The target is a response regulator from Alphaproteobacteria.

Target sequence: MNILHLRNRRILVVEDDYLIAEDLRHDLEQAGAIVVGPVPSVDKALRLLDANPAIDAAVLDVNLNGERSFPVAERLEAKAIPFLFATGYDLEDIQAQWRHVPVVTKPLQIALVARLLEQGRPA

Starting antibody Fv, numbered sequentially along each chain: VH: EVQLQESGTELVKPGASVKISCKASGYTSDVYQMHWVKQRPEQGLEWIGYIFPLLGKIKYNEKFKVKATLTADQSSSTAYMQLNSLTSEDSAVYFCKRIIMNVPYSEYWGQGTTLTVSS VL: DIELTQSPSSLSASLGGKVTITCKASQDIRNNLGWYQHKPGKGPRLLIHYANKLQPGIPSRFRGSGSGRDYSFSISNLEGGDIATYYCLQYSRGETFGGGTKLEIK

Structure prediction before any mutation:
């Protein structure tokens, strides 16, 4: 199981569905991660990002109560924080300026999340 | 620095198949997309499709959906494109393009593989 | 399928001059457009992504602009090294290249 690099990593979770958010939080904590949030809205996510300089990565639902999460994505990119989009929709419509960001259909598997949040490195 | 090395020039007969390779070095992440592009002088550049091996996702330009098959071997950092039922229309230079995920946008191109289909 | 109409198909210009190339999409592509330089014997080189974001190491005399369906690319202060074929590429739905613009310097 390729989840070892989640240990002690601070992972922001932005998800408006309570049950999905709690399932993801549980799975991340079981892998040794520290969950920041979950938060259900763009506004709360932005406030949390600004208040927490130690966030290592994020899992970002595309739609948050009818609002696109793209402003959160812009802030994460500006801070050089790796993230992925989670969605229940067709993935093609999400790839605007973030073609370098993984997009994964829900439900999320924690081992895949761990792999997808790994940044590429020079050999 | 990421480098992409494609297989060399291929001369093949009509009706045959060919498998072009694209090997990455200087970068060890398996979180990437590998794209393929066809170049003919009078046709310019045409996108063929991509593979995202970690997600098991493959997308084709409809024009190439029957012609091309994309695969990857993560253990060797090599992506492949197989072209089937070759005709003279398939004579072209074929490029691979690698898009690295979760960094500021960056892409890397192979040197091109020249395929000549002749009777 | 999204079509890109790139104009003109060829250009001739003087050193130190300026050229403009346009690219019109068949539908809104929301700035999901790149500009490439392609010289014989080499892979294409990305100059600009997301319509107007210059790639690292590319001189600022290369510029991109536009939105929606209508995009432009310009090269100022032309140098001999700019002789190439230039392509737009949309990546909003699949990928589609424009027809290309062959630039010559006289």

All structures and outcomes here are computed, so any statement about binding is a prediction drawn from a modelled interface.

Design 1 makes the edits VH I99L, VH I100E and VL S92Y, and the modelled interface deteriorates sharply. Beforehand, VH Ile99 and Ile100 in CDR-H3 only graze target Arg99 and His100, and VL Ser92 has no steady partner. The variant has no reliable pose, which such faint contacts do not explain. The starting design remains the current lead.

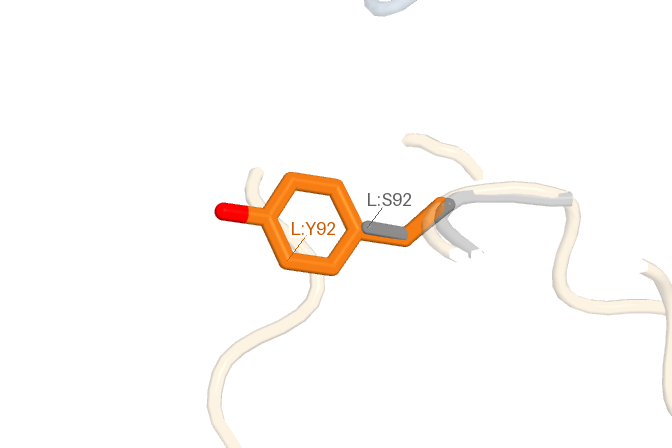
VL S92Y laid onto the earlier pose, with the old side chain gray, the new one orange and no target residue (otherwise blue) near enough to draw. In every panel, a dashed line is a polar contact in that particular model; some don't hold up in repeat predictions, and the text doesn't count them.

Design 2 combines VH L55H, I100N and Y105F. The modelled interface deteriorates badly, leaving no dependable pose. In the current lead, VH Leu55 in CDR-H2 rests on target Leu112 and Leu116, and VH Tyr105 lies against target Arg99 and His100. A polar histidine may suit that leucine patch poorly, though the other edits could also be responsible.

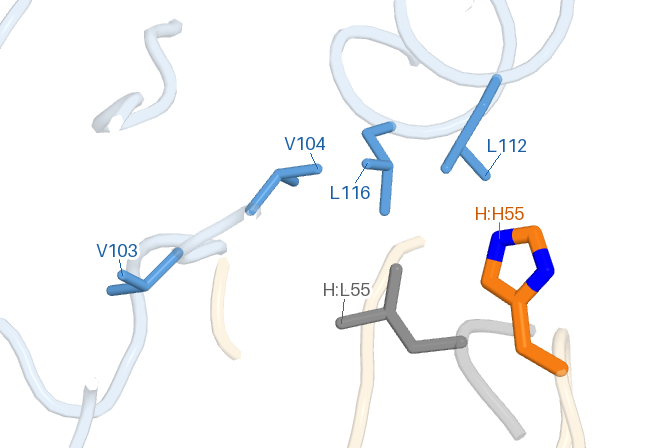
VH L55H laid onto the earlier pose, beside target Val103, Val104, Leu112 and Leu116.

With VH G26N, K57P and I99Q, design 3 sees the modelled interface deteriorate greatly. VH Gly26 only brushes target Pro122 and Ala123, VH Lys57 has no steady contact, and VH Ile99 is marginal. Contacts therefore say little about why the pose becomes uncertain. Removing a glycine or adding a proline restricts the backbone differently, so altered loop shape is one possibility.

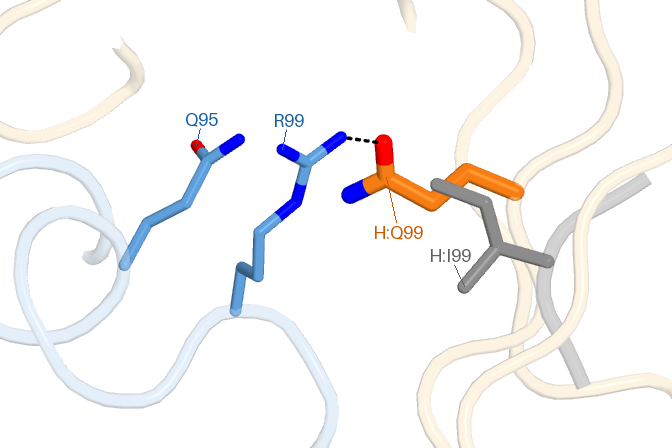
VH I99Q with target Gln95 and Arg99.

Design 4 pairs VH V31I with VL N32Y, and the modelled interface deteriorates steeply. VH Val31 in CDR-H1 normally sits against target Leu116, and VL Asn32 in CDR-L1 against target Ala96. Both replacements add bulk at existing contacts and might crowd them, but no trustworthy pose emerges to show this.

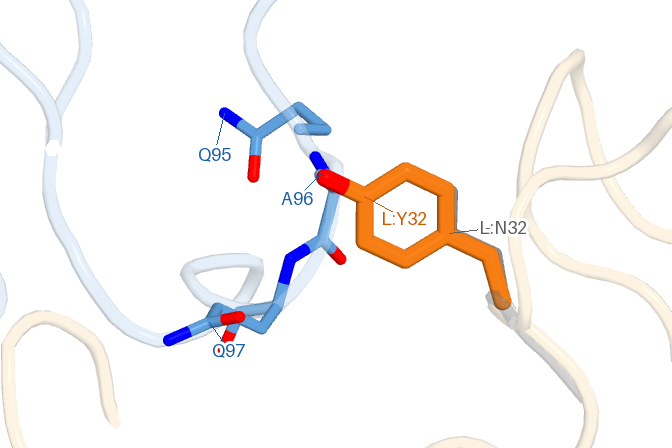
VL N32Y laid onto the earlier pose, near target Gln95, Ala96 and Gln97.

In design 5, VH D30S, VH Y105V and VL Y91N bring a large deterioration of the modelled interface, with no settled pose. Serine cannot keep the salt bridge from VH Asp30 to target Arg115, although it removes a like charge near target Glu118. Both tyrosines lie against target Arg99, so replacing them together may leave that arginine poorly supported. The starting design is still the current lead.

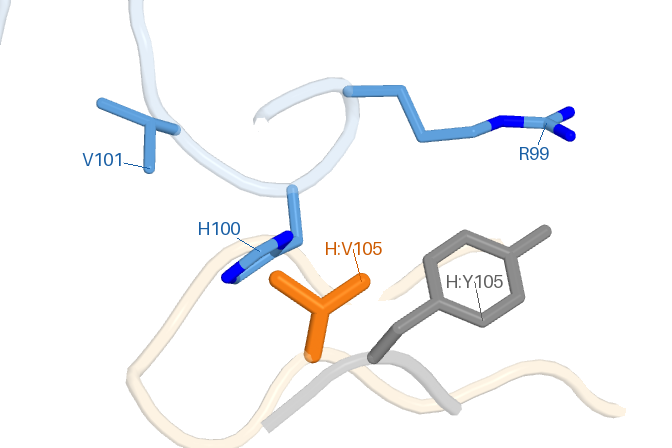
VH Y105V laid onto the earlier pose, with target Arg99, His100 and Val101.

Design 6 carries VH I100E and VL Y91W, and the modelled interface improves greatly. VL Tyr91 in CDR-L3 lay against target Arg99. Tryptophan keeps that contact, extends over target Ala96 and hydrogen-bonds to its backbone, as suits a broad ring with an NH donor. VH Glu100 just grazes target His100, as isoleucine did, so tryptophan is the likelier contributor, although neither edit is tested alone.

Elsewhere, VH Asn102 gains a hydrogen bond to the backbone of target Phe83. VH Tyr27 loses its bond to target Gly120, VH Thr28 leaves target Ala123, and VH Tyr105 leaves target Arg99. Both edits carry forward in the new current lead.

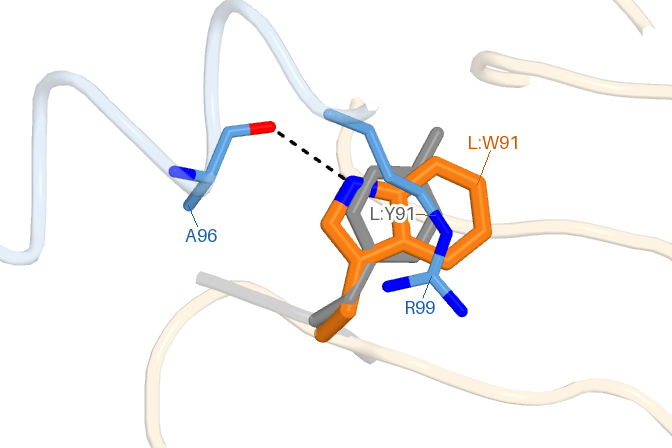
VL Y91W with target Ala96 and Arg99.

Design 7 introduces VH S29D, VH P104T and VL E95P. Here the modelled interface deteriorates severely and the pose is unresolved. VH Ser29 and Pro104 have only glancing contacts, but VL Glu95 forms a salt bridge with target Arg99 that proline cannot make. That loss is a plausible cause, as is removing a proline from one loop and adding one to another.

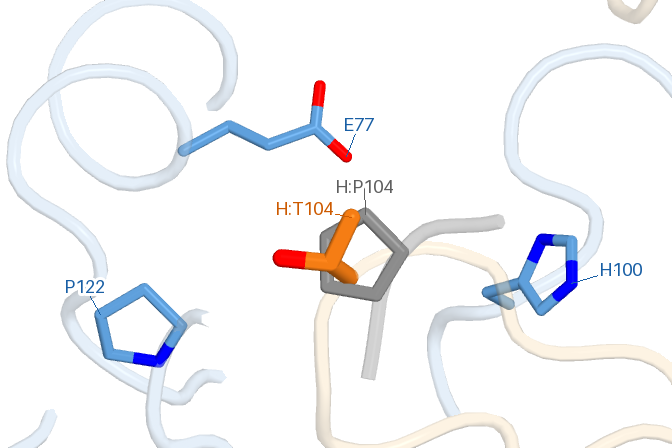
VH P104T laid onto the earlier pose, with target Glu77, His100 and Pro122.

The edits in design 8 are VH L55M, VH Y105Q and VL N32Q, and the modelled interface improves. VH Met55 keeps target Leu116 and exchanges Leu112 for Val104, suggesting that a flexible nonpolar chain suits this patch between helix and strand. VH Gln105 still only skims target His100, and VL Gln32 keeps the contact with target Ala96.

VH Leu54 also leaves target Leu112, while CDR-H1 gains hydrogen bonds to the backbone of the target's tail: VH Gly26 to Ala123, VH Tyr27 to Gly120 and VH Thr28 to Arg121. No single edit can be credited, and all three pass into the new current lead.

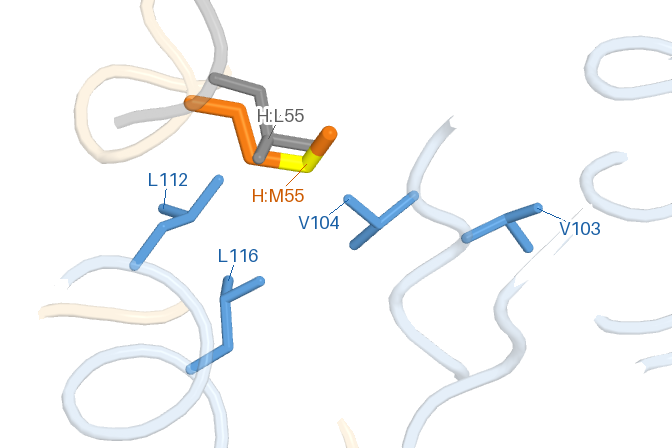
VH L55M with target Val103, Val104, Leu112 and Leu116.

Design 9 tries VH V31T and VL E95S, and the modelled interface deteriorates heavily, with no credible pose. Threonine puts a hydroxyl where VH Val31 meets target Leu116, and serine removes the charge paired with target Arg99. Both positions also changed in earlier setbacks, which hints that valine's fit and glutamate's charge matter, without isolating either.

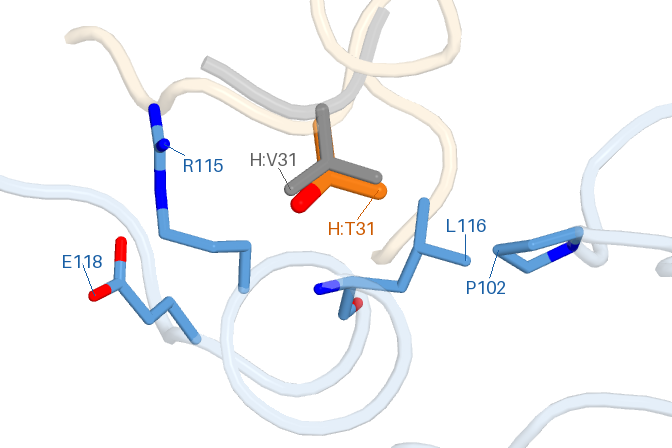
VH V31T laid onto the earlier pose, with target Pro102, Arg115, Leu116 and Glu118.

For design 10, with VH K57N, M101Y and Q105S, the modelled interface deteriorates sharply. In the current lead, VH Lys57 now forms a salt bridge with target Glu92, and VH Met101 lies along target His100, Val101 and Pro102. Asparagine lacks the charge, and a stiff tyrosine ring may follow that loop less well. The pose is too uncertain to tell.

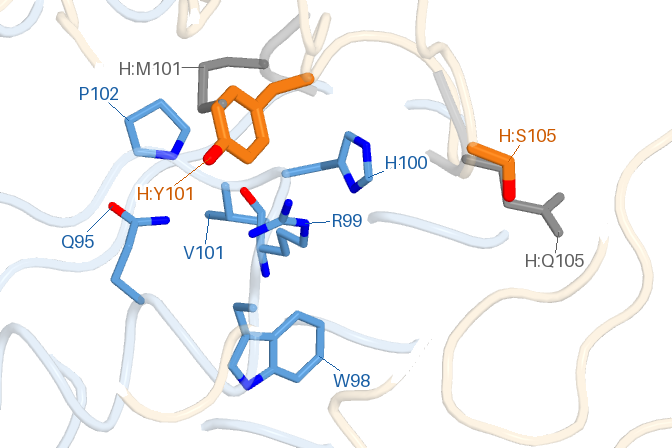
VH M101Y and Q105S laid onto the earlier pose, with target Gln95, Trp98, Arg99, His100, Val101 and Pro102.

Design 11 joins VH L54I to two reversions, VH Q105Y and VL W91Y. The modelled interface deteriorates by a wide margin, and no firm pose remains. Tyrosine may fail to replace the backbone bond from VL Trp91 to target Ala96. Isoleucine, which branches nearer the backbone, may also disturb the fit of VH Leu54 against target Arg115 and Leu116.

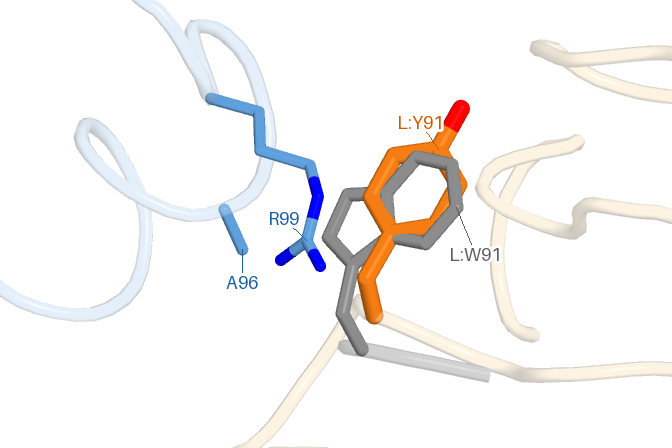
VL W91Y laid onto the earlier pose, with target Ala96 and Arg99.

Design 12 makes VH Y27F, I99Y and N102H, and the modelled interface deteriorates greatly. In the current lead, VH Tyr27 bonds to the backbone of target Gly120, VH Ile99 rests on target His100, and VH Asn102 touches target Pro82 and bonds to the backbone of Phe83 and His100. The pose shifts, and none of the replacements holds a steady contact. Losing the tyrosine hydroxyl and asparagine amide may remove two anchors at once.

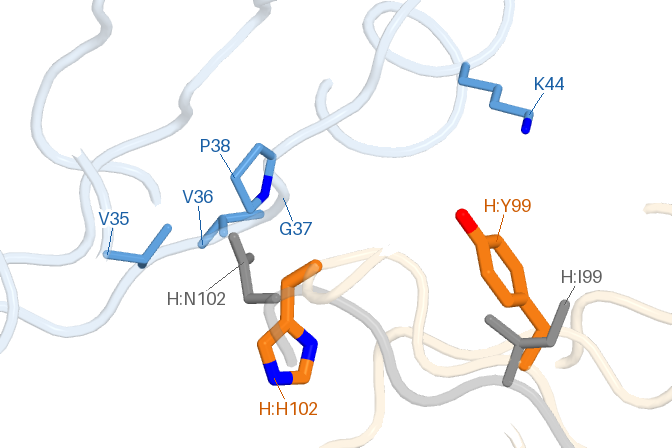
VH N102H and I99Y, with the old binder laid onto the new pose, near target Val35, Val36, Gly37, Pro38 and Lys44.

With VH L54I, E100I and N102G in design 13, the modelled interface deteriorates markedly. VH Ile54 keeps target Arg115 but loses Leu116, and VH Ile100 remains peripheral. VH Gly102 retains the backbone bond to target His100, which needs no side chain, but loses Pro82 and Phe83. CDR-H1 also loosens from the target's tail. These losses probably add up.

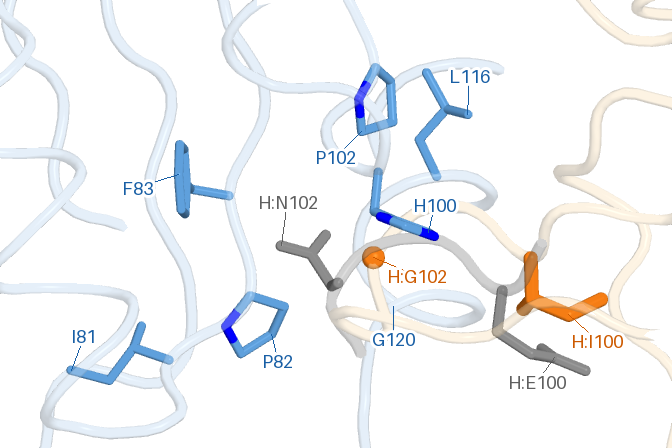
VH N102G and E100I with target Ile81, Pro82, Phe83, His100, Pro102, Leu116 and Gly120.

Design 14 combines VH N102G, V103S and S106F, giving a large deterioration of the modelled interface. Glycine again gives up target Pro82 and Phe83. VH Ser103 loses valine's faint contact with target His100, and VH Phe106 rests against that histidine in place of a hydrogen bond. VL His49 gains contact with target Arg99, but VH Gly26 and Tyr27 lose their bonds to the tail. The repeated loss at VH 102 suggests that asparagine's side chain matters.

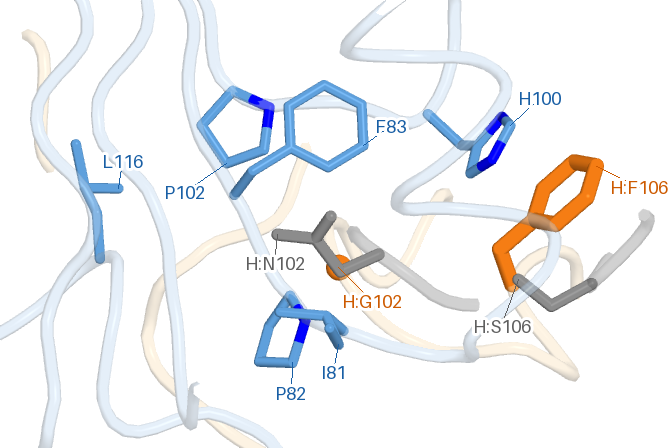
VH N102G and S106F with target Ile81, Pro82, Phe83, His100, Pro102 and Leu116.

The best overall is design 8, whose modelled interface is confidently placed and greatly improved over the start. It carries VH L55M, I100E and Y105Q with VL N32Q and Y91W.

Final sequence: VH: EVQLQESGTELVKPGASVKISCKASGYTSDVYQMHWVKQRPEQGLEWIGYIFPLMGKIKYNEKFKVKATLTADQSSSTAYMQLNSLTSEDSAVYFCKRIEMNVPQSEYWGQGTTLTVSS VL: DIELTQSPSSLSASLGGKVTITCKASQDIRNQLGWYQHKPGKGPRLLIHYANKLQPGIPSRFRGSGSGRDYSFSISNLEGGDIATYYCLQWSRGETFGGGTKLEIK

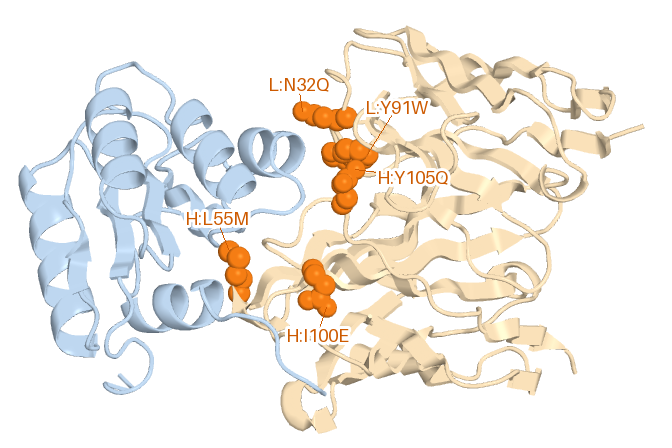
The final complex, with the target pale blue, the binder pale orange and the side chains that differ from the start as orange spheres.

Because edits always come in groups, the preferences at single positions are inferences. Around target Ala96 and Arg99, the predictions favor a broad aromatic hydrogen-bond donor at VL 91 and an acidic side chain at VL 95. Along the target loop from His100 to Pro102, they favor flexible methionine at VH 101, with asparagine at VH 102 reaching the backbone of target Phe83.

The target's hydrophobic patch around Leu116 appears to want closely fitting nonpolar partners: VH Val31, Phe52, Leu54 and Met55. Its tail offers backbone hydrogen bonds to VH Gly26, Tyr27 and Thr28. Complementary charges complete the modelled interface, with VH Asp30 facing target Arg115, VH Lys57 and Lys59 facing target Glu92, and VL Arg30 facing target Asp93.

The predictions favor keeping these anchors, and avoiding lost salt bridges, polar groups or altered branching against target Leu116, and replacement of VH Asn102. Even edits at positions with little target contact call for caution, especially when they add or remove glycine or proline.